Our target was a TLDc domain-containing protein from Emiliania huxleyi.

Target sequence: MSGTILTARDNKKAFYSLLRQSSQPGWRKKPKLQLLFDSSRDGWNCPTFHQKCDNRGPTVSVCQMQDGTVCGGFTQTDWRSSGNYVSSAGSAFLFRLKYRGQPAPYRANSTGSNDLMDSSSYGPTFGGGQDLMLFYNNNYTSSNGGINMNSYSYPYDPLTGGSYPLTGGYSQMTQPGNNYRVSNLAARRGTDETVCGV

Starting nanobody, numbered sequentially like the target: QVQLVESGGGLVRTGGSLRLSCAASGSISGIALIKWYRQAPGLQREWIATIKDDGEVRYASSVEGRFTGSRENEETVYLYLNNLEPEDTAVYYCEVQRFGGPFTYWGQGTQVTVSS

Here is the predicted structure of the unmutated complex.
Amino acid sequence: MSGTILTARDNKKAFYSLLRQSSQPGWRKKPKLQLLFDSSRDGWNCPTFHQKCDNRGPTVSVCQMQDGTVCGGFTQTDWRSSGNYVSSAGSAFLFRLKYRGQPAPYRANSTGSNDLMDSSSYGPTFGGGQDLMLFYNNNYTSSNGGINMNSYSYPYDPLTGGSYPLTGGYSQMTQPGNNYRVSNLAARRGTDETVCGV
Amino acid sequence: QVQLVESGGGLVRTGGSLRLSCAASGSISGIALIKWYRQAPGLQREWIATIKDDGEVRYASSVEGRFTGSRENEETVYLYLNNLEPEDTAVYYCEVQRFGGPFTYWGQGTQVTVSS
């Protein structure tokens, strides 16, 4: 199954529009996207996420919530299971494509501190607050999984006025496996024909 | 094991002020965020302020301009409540979010009651 959240045309177009705002070269052209991990296929399993996503170069992590909100994070820095916060060298950003089912593109650039939490015990995790933590550990109870979208390393969305960078309020994604889906995709620039053959 | 203790609540007249504090009973290394919430009887817990480790503070629109959060040190945070109204009556809680994990710590709360 290759049906990812970004296979929807409107989500894909919105994401590319946000990615083109990057200052690094090579993102003004449409990248090649390769599915690495999807929660509906691979489960909510941190070891599986890292087995599939570590050392794969630039990646985009995308979440679709039950309320129709679509958000995620992008980084040029590899996941490596280092156990530490790592710098993205200004490449990481959080994004929203839809808010409660409606188009609401927004990009929150890293402010430079604690851009990624690169731990084998977590799924894709951005920021020191954690600003976006799509899942952690293999226990799927509400207290041990879910998304915690505090604005620490990435600014809040001024359009929604909340303390949370992407949703403008308390996230409804409080448990992995409850009412949301995650996909992680490798993003390749500058060599479109060769990257997709990996 | 670390415990959070909120204090400074009490009975105050409309228009009055209080200073709430949130203090750790032990050391919590690597605090990223300290958040204040309140809960009136029968209502859901409401976020009111977030204090970042660098001192930046963000507020809910319901309290902006009236409440001021500040960080005294790594163990103690204040929330100044000014121009209080009866609608501010609630139990006020602090929550601490550390770097490096999903673990948070909560206090037992401190009661604020605003009378006319």

Every structure and binding outcome here came from computation, not from measurement.

## R58Y+F99I

R58Y+F99I weakened predicted binding. In the starting template, R58 in CDR2 lay against the target's Y156, and F99 in CDR3 against its Y85, G128 and Y152. The mutant could not be placed reliably. Isoleucine may have been a poor substitute for a flat ring among tyrosines, but either swap could have been responsible.

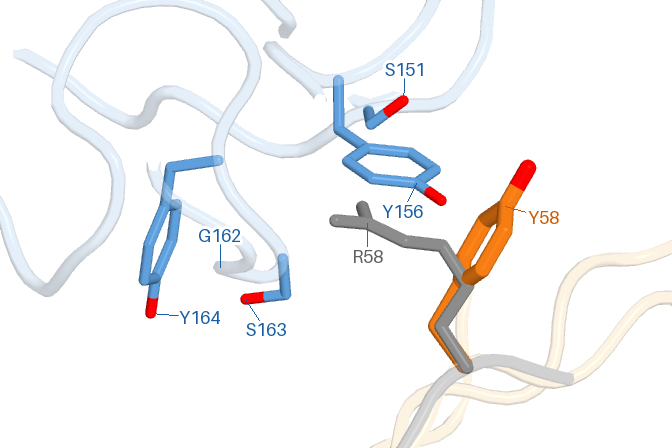
R58Y laid onto the earlier pose, with the old side chain gray, the new one orange, and target residues including Y156 and S163 blue. Here and below, any dashes link polar atoms that lie close in one sampled model; the description keeps to bonds found in a majority of the models.

## G101D

G101D yielded a binder predicted to grip the target more firmly than the template did. This CDR3 position kept its backbone hydrogen bond to the target's Q130, and neighboring G100 gained one too. The aspartate side chain showed no contact of its own, so perhaps it helped by steadying a flexible loop. This mutant became the template.

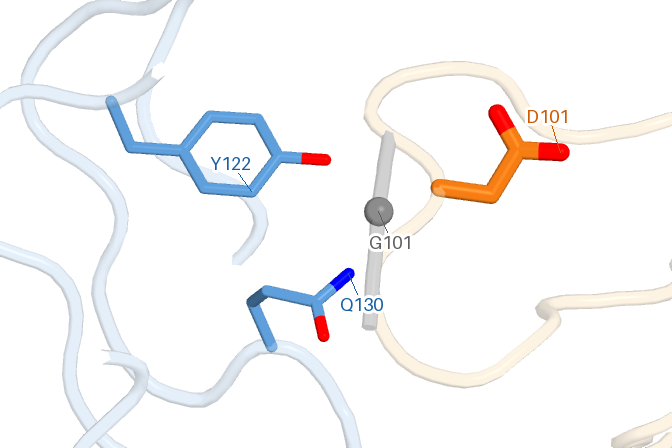
G101D with target residues Y122 and Q130.

## K35L+G100M

What K35L+G100M did, basically, was leave predicted binding about as it was. In CDR1, leucine gave up lysine's hydrogen bonds to the target's N150 and Y164. In CDR3, methionine lost glycine's backbone bonds to the target's Y122 and Q130, kept the one to Y85, and packed against Y85 and M117. New packing may have offset the lost bonds. The template stayed.

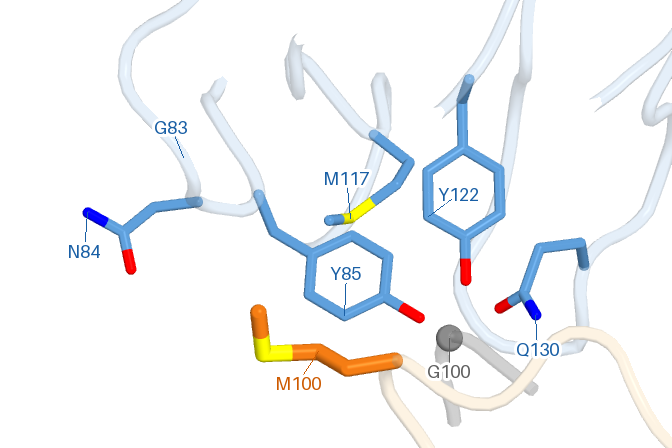
G100M with target residues including Y85, M117 and Y122.

## L33F+R98M

L33F+R98M weakened binding in the prediction. In CDR1, phenylalanine kept leucine's contacts with the target's N150 and Y152 and also reached G129. Position 98 in CDR3 only grazed the target's Q130, before and after. The binder's G100 lost its backbone bond to Q130, so the added bulk or the missing charge may have disturbed that loop.

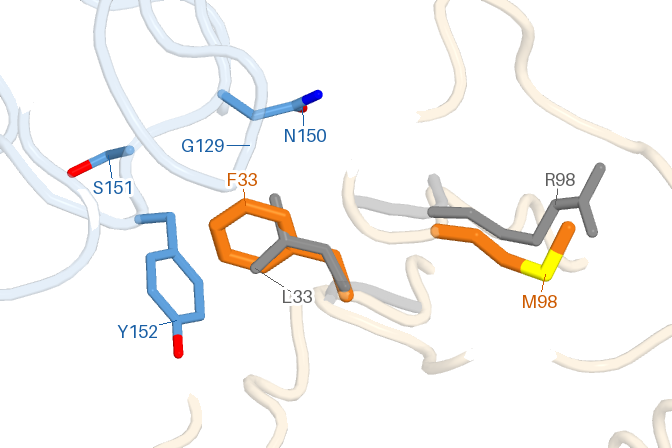
L33F+R98M with target residues G129, N150, S151 and Y152.

## Q97H+D101L

Q97H+D101L gave a binder expected to hold the target less firmly than the template. In CDR3, glutamine had rested on the target's G129 and hydrogen-bonded to N148, whereas histidine bonded to N150 and the G129 backbone. L101 kept the backbone bond to the target's Q130. The contacts offered no clear explanation for the decline.

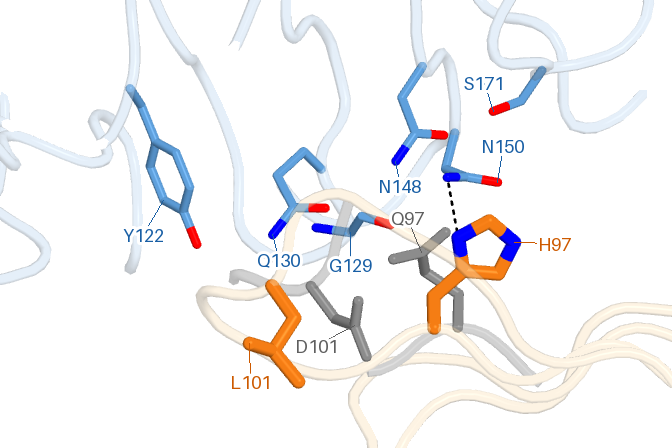
Q97H+D101L with target residues including G129, Q130, N148 and N150.

## D53S+D101L

What D53S+D101L did was sharply reduce predicted binding, leaving no dependable pose. D53 in CDR2 had both hydrogen-bonded to and packed against the target's Y152, and a shorter, uncharged serine may not have managed that. D101L had kept its backbone bond to the target's Q130 in the previous mutant, which cast suspicion on D53S without isolating it.

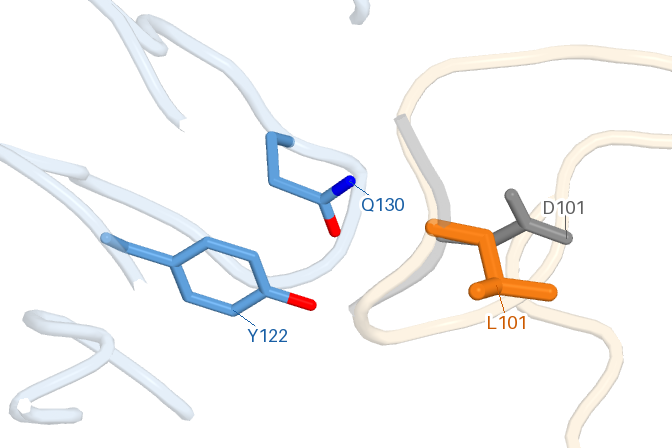
D101L with target residues Y122 and Q130.

## D53S+F99W

D53S+F99W greatly weakened modelled binding, again without a trustworthy pose. Both original residues had touched the target's Y152. Tryptophan kept position 99 aromatic but may have been too large for the space between the target's Y85, G128 and Y152. With D53S present, its own effect remained unknown.

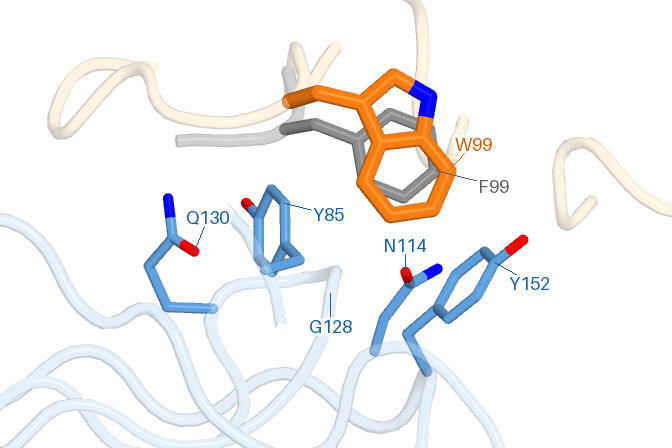
F99W with target residues including Y85, G128 and Y152.

## R98G+F103L

R98G+F103L yielded a binder predicted to grip about as firmly as the template. Both CDR3 positions stayed at the fringe, with 98 skimming the target's Q130 and 103 its Y136. These large side chains apparently contributed little to the interface here. The template was kept.

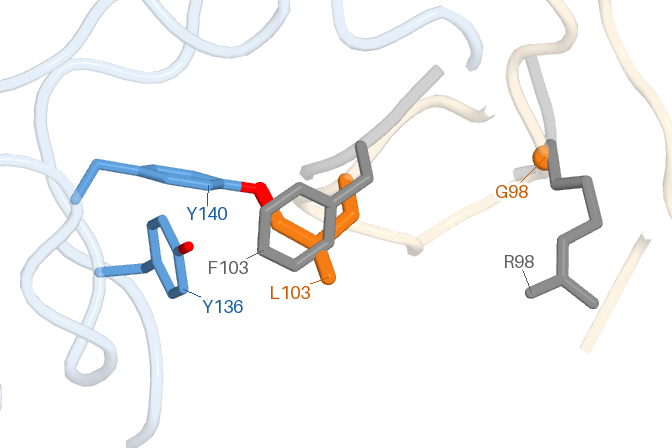
R98G+F103L with target residues Y136 and Y140.

## L33A+Q97V

What L33A+Q97V did, basically, was give predicted binding a large boost. Alanine gave up leucine's packing on the target's N150 and Y152 and merely brushed S151. Valine stayed against the target's G129 but lost glutamine's bond to N148.

So why would fewer direct contacts help? The pose shifted. The binder's K35 traded its hydrogen bond to N150 for bonds to N148 and the M149 backbone, and packed on S151, although G100 lost its bond to Q130. Smaller side chains plausibly let the nanobody settle better against this stretch of the target. Neither swap was tested alone, and both went into the new template.

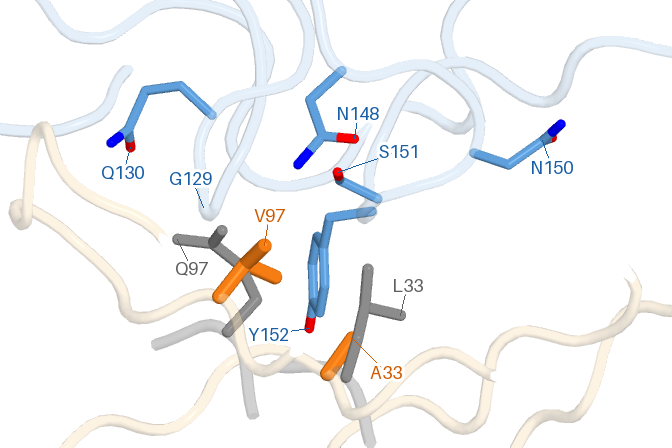
L33A+Q97V with target residues including G129, N148, N150 and S151.

## T50D+P102I

T50D+P102I severely weakened predicted binding. In CDR2, aspartate lost threonine's hydrogen bond to the target's N150 backbone. In CDR3, isoleucine kept proline's packing on the target's M133 and Y136 and added Y122. But the pose moved, pulling the binder's K35 off N148 and S151, and its framework W47 off N150. Either swap may have upset the fit.

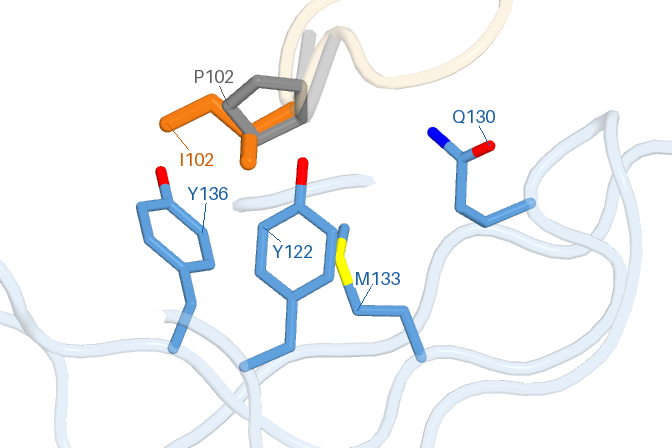
P102I with target residues Y122, Q130, M133 and Y136.

## F99K

F99K produced a binder predicted to grip far less firmly than the template, with no reliable pose. This time position 99 changed alone. A flexible, charged lysine replaced the ring lying against the target's Y85, G128 and Y152. That suggested the site favored phenylalanine's flat, nonpolar shape, consistent with the isoleucine and tryptophan mutants.

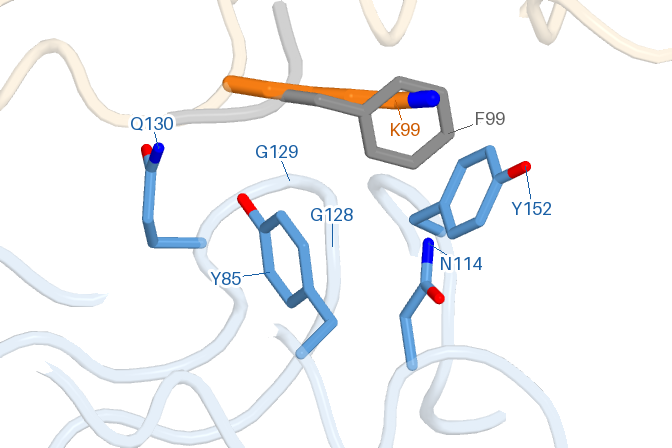
F99K with target residues including Y85, G128 and Y152.

## K52Y

What K52Y did was cut predicted binding drastically, and the complex could not be modelled with confidence. K52 in CDR2 had packed on the target's Y152 while hydrogen-bonding to its backbone. Lysine offers a slender chain with a donor at its tip, and a rigid tyrosine probably could not do both jobs in that space.

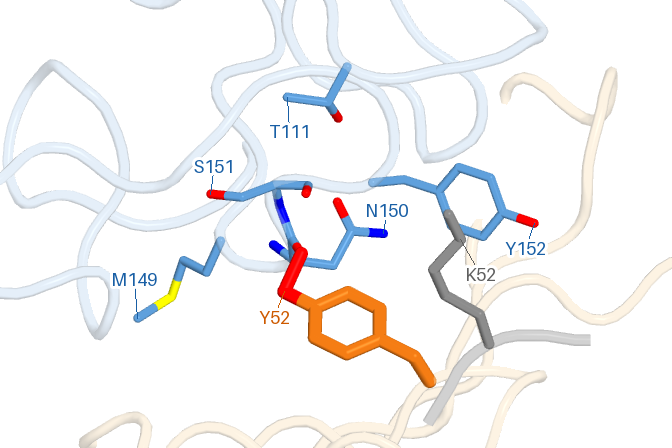
K52Y with target residues including N150, S151 and Y152.

## T50S+R98Q

T50S+R98Q greatly weakened computed binding and left the pose uncertain. Serine retained a hydroxyl but lacked threonine's methyl group, which may have helped orient the bond to the target's N150 backbone. R98 had only grazed the target's G129 and Q130. Its earlier tolerance of glycine pointed toward T50S, though that was in a different template.

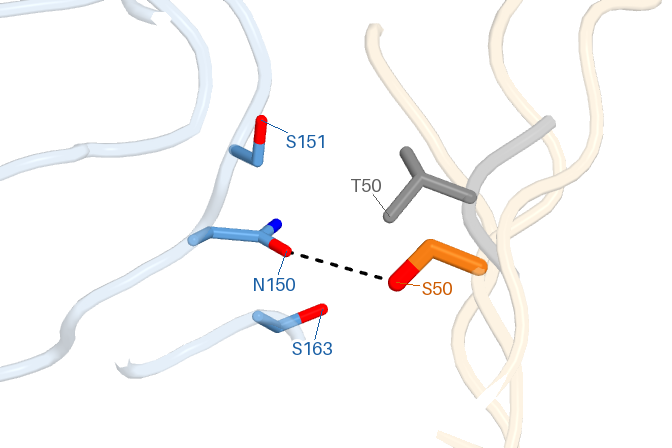
T50S with target residues N150, S151 and S163.

## P102Y

P102Y yielded a binder expected to hold on far less firmly than the template. Tyrosine kept the contacts with the target's M133 and Y136, added Y122, and hydrogen-bonded to N137. Yet the pose shifted, and the binder's K35 and W47 lost the same contacts as with T50D+P102I. Compact, rigid proline seemed to preserve a fit that larger residues disrupted.

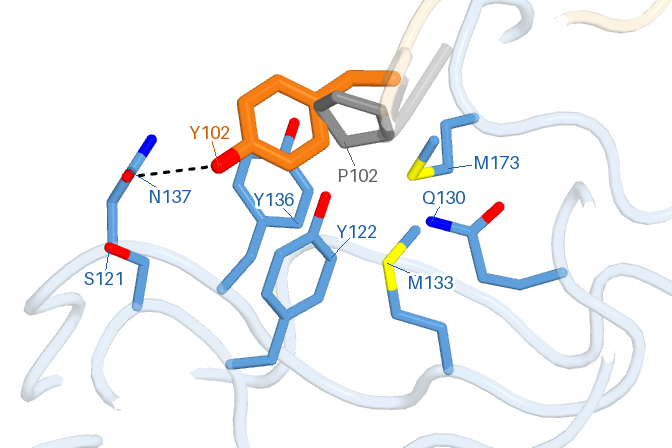
P102Y with target residues including Y122, M133, Y136 and N137.

## A32V+G100S

What A32V+G100S did was reduce predicted binding steeply, leaving no credible pose. A32 in CDR1 had sat against the target's Y152, and G100 had made backbone bonds to its Y85 and Y122. Valine may have crowded Y152, or serine may have altered the loop. Methionine at 100 had been tolerated in an earlier template, so glycine was not clearly essential.

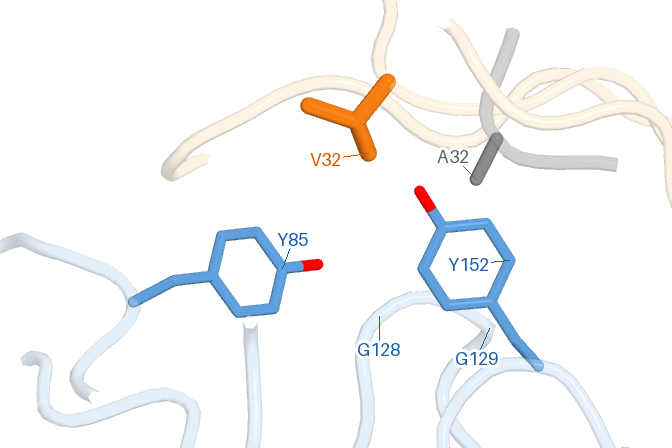
A32V with target residues Y85, G128, G129 and Y152.

## What the target wanted

The best design carried L33A+Q97V+G101D. It had a confidently modelled interface and was predicted to bind far better than the starting nanobody.

Final sequence: QVQLVESGGGLVRTGGSLRLSCAASGSISGIAAIKWYRQAPGLQREWIATIKDDGEVRYASSVEGRFTGSRENEETVYLYLNNLEPEDTAVYYCEVVRFGDPFTYWGQGTQVTVSS

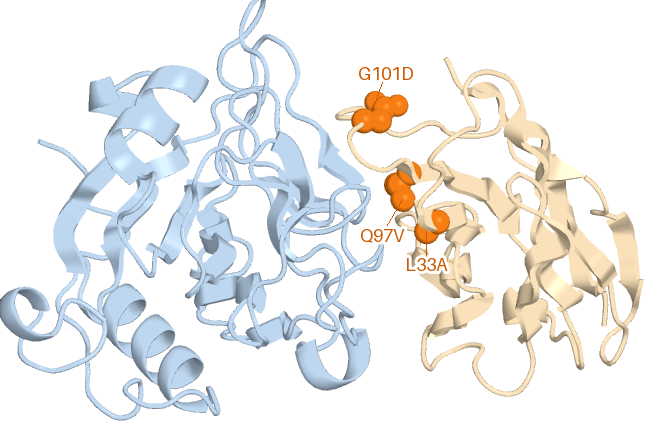
The final complex, with the target pale blue, the binder pale orange, and the side chains that differ from the start as orange spheres.

The predictions favored surrounding the target's Y152 with a small A32, a slender K52, a hydrogen-bonding D53 and an aromatic F99. Along the target's N148 to S151, they favored hydrogen-bonding partners, namely the binder's K35, Y37, T50 and E95, with W47 packing alongside. Small, nonpolar side chains at binder positions 33 and 97, taken together, seemed to make room for that arrangement.

In CDR3, the models favored backbone bonds from G100 and D101 to the target's Y85, Y122 and Q130, with a compact P102 against its M133 and Y136. Binder positions 98 and 103 looked peripheral.

The clearest things to avoid were lysine at 99 and tyrosine at 52 or 102, each of which greatly lowered predicted binding on its own. Changes at 50 and 53 also looked risky, though they were only tested in pairs. Overall, the predictions favored a good fit across the whole interface over extra contacts from any one side chain.